# A minibinder against bacterial L-asparaginase 1

The target is L-asparaginase 1: MAKPTPDPFRVALISTGGTIEKTYDELHGVLTNEVSVLDVMLARLELSVQIERVTLMNKDSLEMTEEDHKLIAETALHKAREFDGVIIVHGTDRLAVTGEVIYAMDPKPRVPVILTGAMRPYELRTSDAMQNLVEALLAVQLARRGVFVAMHNRLLAFPGVRKDVEKGMFVKE

The starting binder has 64 residues: MSRPLKWRNYVKDKIVKKLSPYKKLDPKYFKKAVKYLNKLVDDDSDEPVDGGVVLTHLALLYFG

Predicted starting complex, target first:
């Protein structure tokens, strides 16, 4: 695909773990990160943007500490100074905690900072992983400055975002 | 025009071009989709950005 401009749109894609990055190892009957599902999903897309992968951590978000949320936020905002957009792949349980920490540090970053994840792993027939990834990839190119979650046909601006566990989606308060 | 705004307009225009058949086939959907795109790109707006049911379709149009 030909580039749309001489200076391509540059996205920092920060990996922190979560269901969106997991794969099932059928030979060993376990979920594992040995094959990057994120790379597989990205390879299936005709992208006109340059993606810089930042593998920051690989944690279940329920296991994240205050220091982990802070590290993710600081990394995202540092990349926001250098890139045209930032995407954070994150476990959904504490995704909103990370989003609020980012917002508290900088409520209007120079470029969009988009969090996303998945409720179900990529290899399941009912997975939302690819949908959420393509929504984040579009949103980061179009959205105004801010901190957002992109998931399930929604783009929600922080602050005041939470996970509605009963509905299995993020909502605005 | 700043670099992020030039890029947003380029992407928006590409999607609008791919939406153009909907002007005749489903004019209500066309207006809804264009309205959503305009809200997404507007740095000066303080209106909430809720996708309704269009964000996924716009992503499929752009990446497909």
């Amino acid at each position: 695909m030909a580039k749309p401009t001489p200076d391509p749109f540059r996205v920092a894609l920060i990996s922190t773990g979560g269901t969106i990055e997991k794969t099932y190892d059928e030979l060993h009957g376990v979920l594992t990160n040995e094959v990057s599902v994120l790379d597989v999903m990205l390879a299936r897309l005709e992208l006109s943007v340059q993606i810089e992968r930042v593998t920051l951590m690989n944690k279940d978000s329920l296991e994240m500490t205050e220091e982990d949320h802070k590290l993710i936020a600081e990394t995202a905002l540092h990349k926001a100074r250098e890139f045209d957009g930032v995407i954070i792949v994150h476990g959904t349980d504490r995704l909103a905690v990370t989003g609020e920490v980012i917002y508290a540090m900088d409520p209007k970053p120079r470029v969009p900072v988009i969090l996303t994840g998945a409720m179900r792993p990529y290899e399941l027939r009912t997975s939302d992983a690819m949908q959420n990834l393509v929504e984040a990839l579009l949103a980061v190119q179009l959205a105004r400055r801010g901190v957002f979650v992109a998931m399930h046909n929604r783009l929600l601006a922080f602050p005041g975002v939470r996970k509605d566990v009963e509905k299995g989606m993020f909502v605005k308060e | 025009m700043s670099r992020p705004l030039k890029w947003r307009n380029y992407v928006k225009d590409k999607i609008v071009k791919k939406l153009s058949p909907y002007k005749k086939l489903d004019p209500k959907y066309f207006k809804k989709a264009v309205k959503y795109l305009n809200k997404l790109v507007d740095d000066d707006s303080d209106e909430p950005v809720d996708g309704g049911v269009v964000l996924t379709h716009l992503a499929l149009l752009y990446f497909g």

The site centres on a target helix that presents hydrophobic V134, L137, L138 and L142 beside polar Q131, E135 and Q141. Next to it lie the A143–R145 loop, the stretch from F148 to A157 and the target's N-terminal segment. The binder covers this surface with three helices and the long loop between helices 2 and 3.

All the structures and binding effects described here are computed, and none has been measured. Each mutant is compared with its parent, the best design up to that point.

## The approach to helix 3

V54N changes the last residue of the binder's long loop, where valine makes a backbone hydrogen bond to target N153. The mutant is predicted to bind much more tightly and becomes the parent. The asparagine itself only grazes N153, but neighbouring binder L55 now bonds to it backbone to backbone. Binder L37 and S45 also reach target L142 and R144, respectively, while binder I15 leaves target L138. The benefit may come from a resettled loop, since asparagine allows backbone conformations that are awkward for valine.

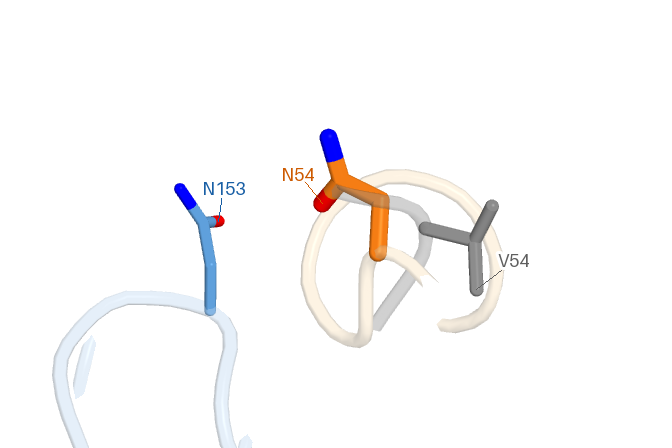
V54N beside target N153, with the old side chain in gray, the new one in orange and the target in blue. Dashes in these pictures mark polar contacts in a single prediction; the description keeps to bonds found in a majority of the models.

## Helices 1 and 2

L40H alters a helix 2 leucine that lies against target L142, A143 and L155 and shares a backbone hydrogen bond with R144. Predicted affinity is much lower, and the leucine stays. Histidine keeps all of these contacts, so the likely problem is chemical: a polar, flat ring suits this hydrophobic patch poorly.

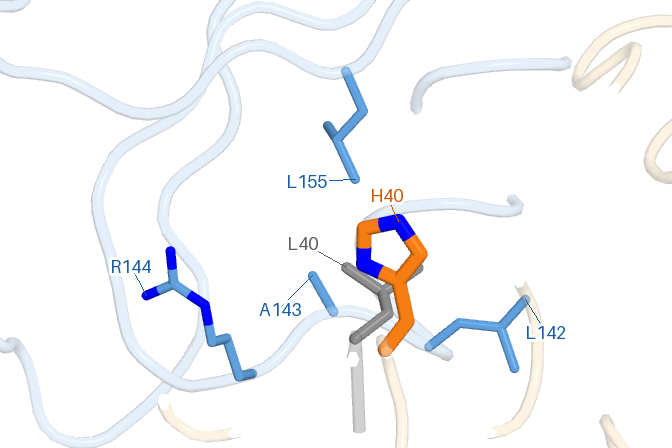
L40H among target L142, A143, R144 and L155.

In helix 1, V11N replaces a valine that rests on target L142. This is expected to reduce affinity and is not kept. The asparagine turns to target Q141 and hydrogen-bonds to its backbone, while binder W7 loses its hold on Q141. The new bond apparently fails to repay the lost interactions.

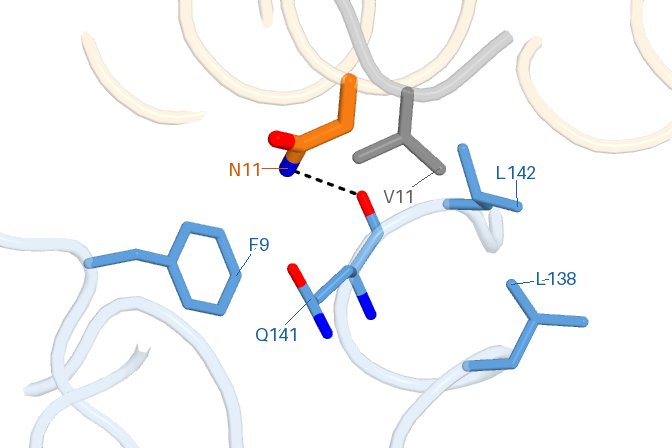
V11N with target F9, L138, Q141 and L142.

Further along that helix, K14M replaces a lysine that only brushes target M1. The replacement is predicted to be neutral, so the parent is unchanged. Methionine finds no lasting partner on the target, which suggests a peripheral position.

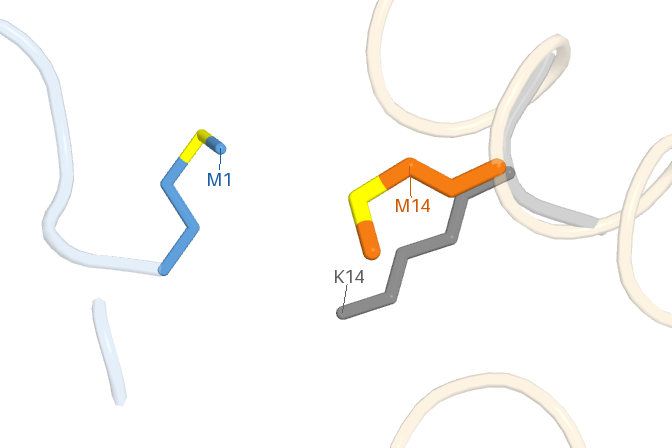
K14M near target M1.

## The start of helix 3

Binder L55 sits against target E135, N153 and R154, and L55H puts an imidazole there. The mutant is predicted to bind more weakly and is set aside. Histidine still contacts target N153 and reaches L155, but gives up E135 and R154. Leucine probably fits better into the space between the target's helix and strand.

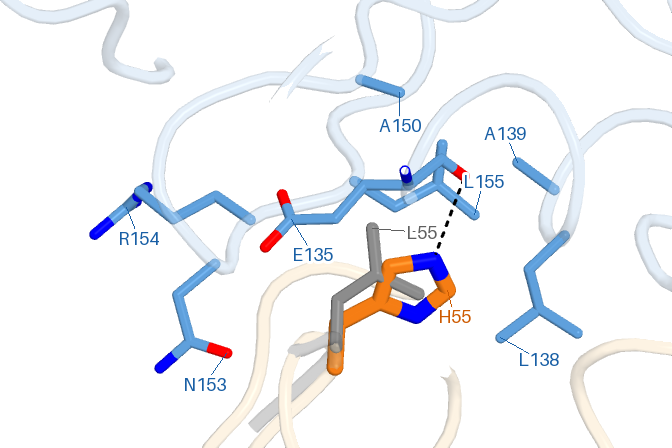
L55H with surrounding target residues, including E135, N153, R154 and L155.

## Around target L142 and the adjoining loop

R8L removes a helix 1 arginine that runs along target L142, A143 and R144 and hydrogen-bonds to the A143 backbone. It is predicted to be strongly deleterious, and the parent keeps R8. Leucine holds only L142, the binder shifts on the target, and binder R3 loses its salt bridge to target D84. A purely hydrophobic side chain cannot supply the hydrogen bond that may steady this helix.

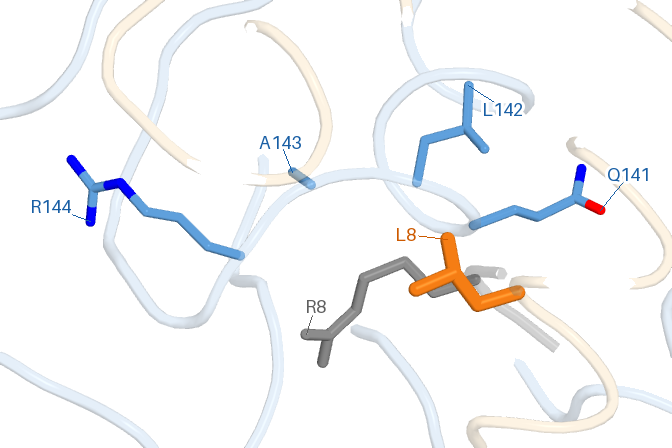
R8L beside target Q141, L142, A143 and R144.

L37F enlarges a helix 2 residue that touches target L142. Predicted affinity is far lower, so the mutant is dropped. Phenylalanine still meets L142, but the hydrogen bonds from binder R8 to target A143 and from binder K39 to target R144 disappear. The rigid ring may push its neighbours out of register.

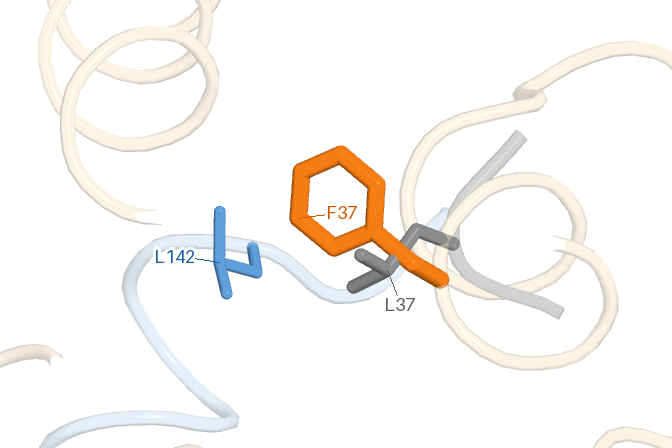
L37F against target L142.

In the binder's long loop, D43 lies against target R145, bonds to its backbone, and uses its own backbone to bond to target K108. D43L is expected to reduce affinity sharply and is not carried forward. Leucine contacts target R144 instead and makes neither hydrogen bond, suggesting that similar size is no substitute for the carboxylate.

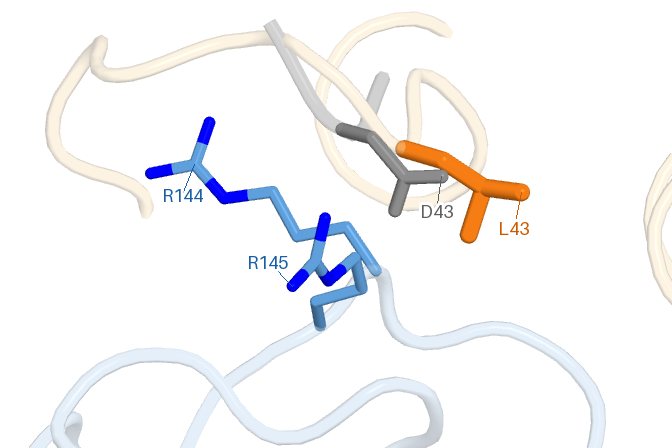
D43L beside target R144 and R145.

L37M returns to the helix 2 leucine that meets target L142. Predicted affinity is about the same, and the parent retains leucine. Methionine preserves the L142 contact, and its flexible chain can presumably adapt to a space that phenylalanine disturbs.

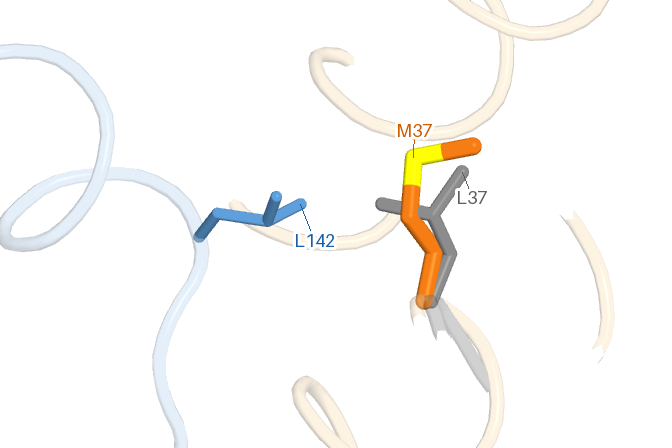
L37M against target L142.

## The long loop and helix 1

D50Y replaces a binder loop aspartate that touches target L156 and K172 and hydrogen-bonds to the backbone of A157. The mutant is predicted to bind much more weakly and is discarded. It cannot be placed reliably on the target, so its contacts offer no explanation. Loss of the hydrogen bond and the added bulk are both possible causes.

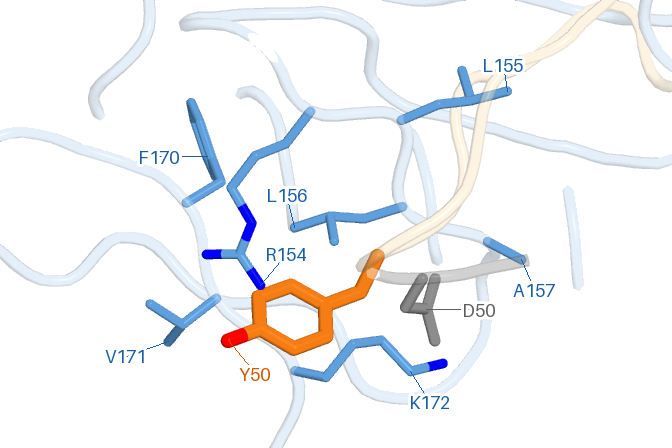
D50Y laid onto the parent's pose, with nearby target residues including L156, A157 and K172.

R8Y puts an aromatic ring in place of the arginine that spans target L142 to R144. This is expected to reduce affinity greatly, and arginine stays. Like leucine, tyrosine keeps only the L142 contact. Its hydroxyl is apparently in no position to bond to the target backbone.

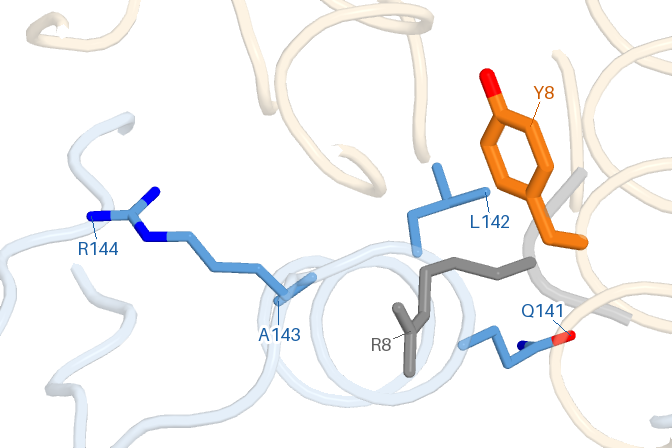
R8Y beside target Q141, L142, A143 and R144.

D43Y replaces the aspartate that links the binder loop to target K108 and R145. Predicted affinity is lower, and the parent stands. Tyrosine loses the original hydrogen bonds but remains against R145 and bonds to the backbone of target R110. That partial compensation may explain why it costs less than leucine.

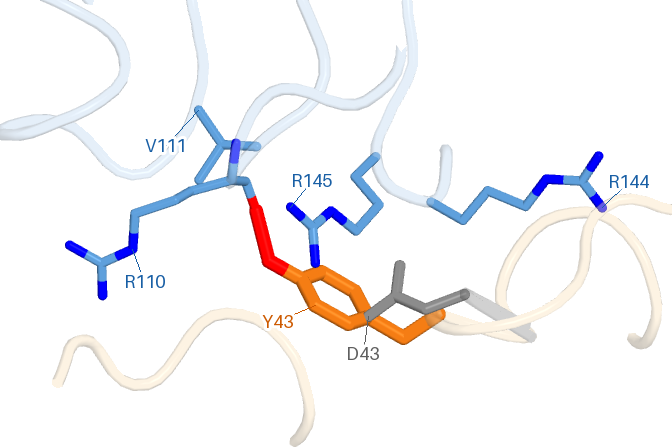
D43Y with target R110, V111, R144 and R145.

D43R reverses the charge at the same link to target K108 and R145. The replacement is predicted to be highly deleterious and is not adopted. Arginine makes only glancing contact with target K108, R144 and R145. All are basic, so repulsion probably adds to the loss of hydrogen bonds.

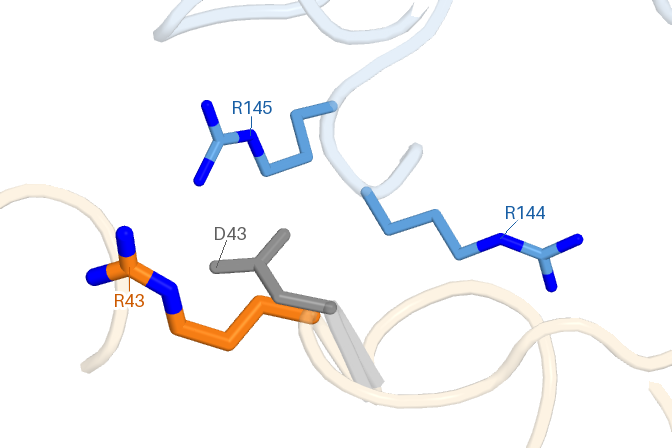
D43R beside target R144 and R145.

R8T puts a short polar residue in place of the arginine bonded to the target A143 backbone. The mutant is predicted to bind about as tightly as the parent, which is retained. Threonine touches target L142 and bonds to the Q141 backbone, while binder R3 moves from target P8 and D84 to A143 and R144. Taken with leucine and tyrosine, this suggests that a bond to the target backbone matters more here than length or charge, though the move by R3 may also compensate.

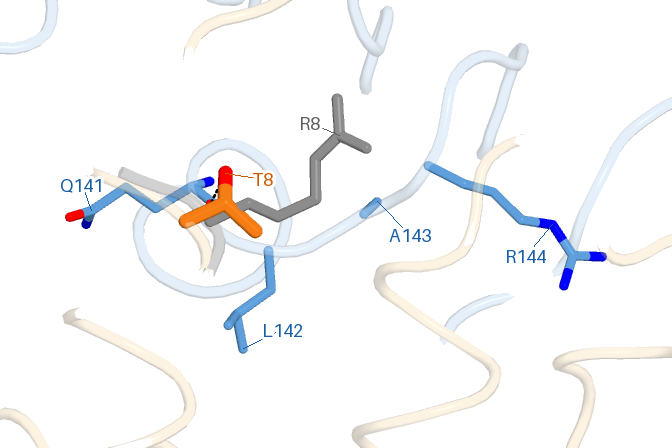
R8T beside target Q141, L142, A143 and R144.

R3A trims a binder arginine that touches target D7, bonds to the P8 backbone and forms a salt bridge with D84. It is predicted to be neutral and is not carried forward. Alanine has no persistent contact with the target. The arginine's interactions may be exposed enough that water replaces them at little cost.

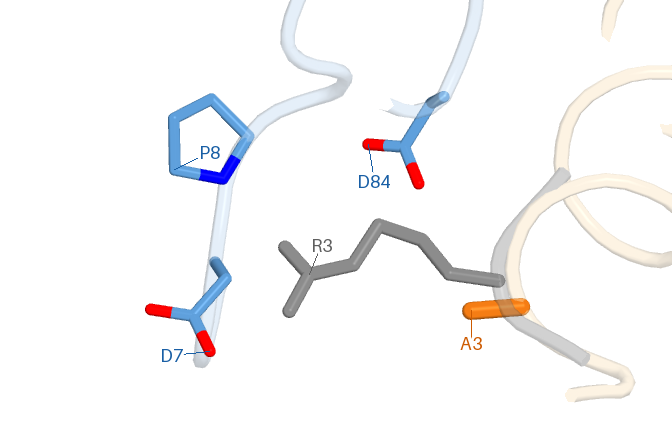
R3A near target D7, P8 and D84.

## Helix 3 against the target helix

T56F replaces a binder threonine that hydrogen-bonds to target Q131, E135 and N153. It is expected to enhance affinity, and the mutant becomes the parent. Phenylalanine gives up those bonds and lies against Q131 and E135, while binder N54 settles onto target N153. Glutamine and glutamate have nonpolar stems, and covering them may be worth more than hydrogen bonds that compete with solvent.

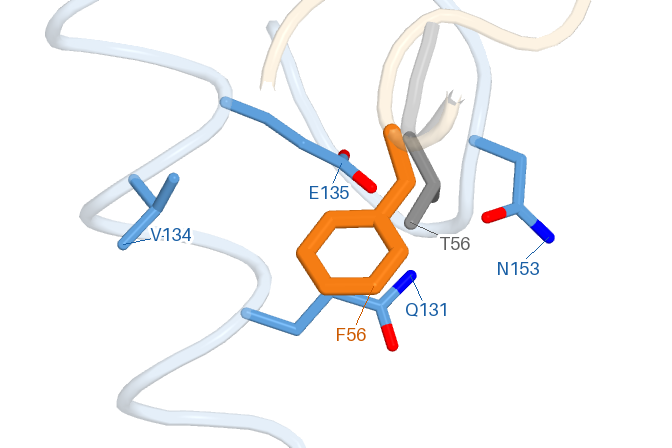
T56F with target Q131, V134, E135 and N153.

## The interface as a whole

The best design is V54N/T56F, which has a confidently modelled interface and is predicted to bind much more tightly than the start.

Its sequence is: MSRPLKWRNYVKDKIVKKLSPYKKLDPKYFKKAVKYLNKLVDDDSDEPVDGGVNLFHLALLYFG

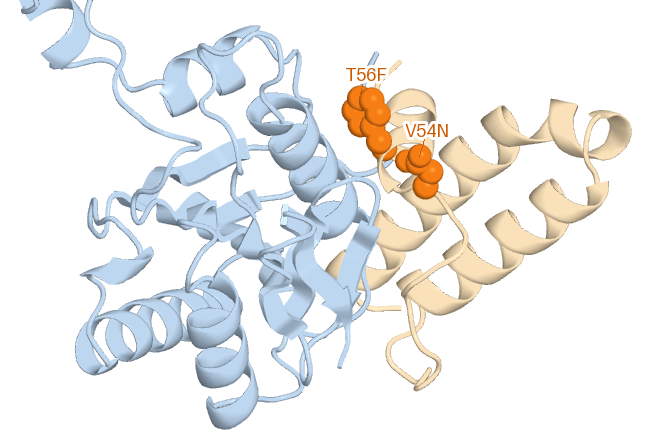
The final complex, with the target in pale blue, the binder in pale orange and the side chains changed by V54N/T56F as orange spheres.

The predictions favor aliphatic side chains around target L142: valine at binder position 11, leucine or methionine at 37, and leucine at 40. Around the start of helix 3 they favor asparagine at 54, leucine at 55 and phenylalanine at 56. Binder A59, Y62 and F63 cover target L138 and its neighbours, and binder W7 meets target F9 and Q141, although these positions are untested.

The polar residues that seem to matter most bond to the target's backbone in the parents tested: aspartate at binder positions 43 and 50, and arginine or threonine at 8. Positions 3 and 14 each tolerate the replacement tried. For predicted affinity, the things to avoid are polar residues at 11, 40 and 55, aromatic bulk at 37 or 50, leucine or tyrosine at 8, and loss of the aspartate at 43, where the binder faces a basic patch of the target.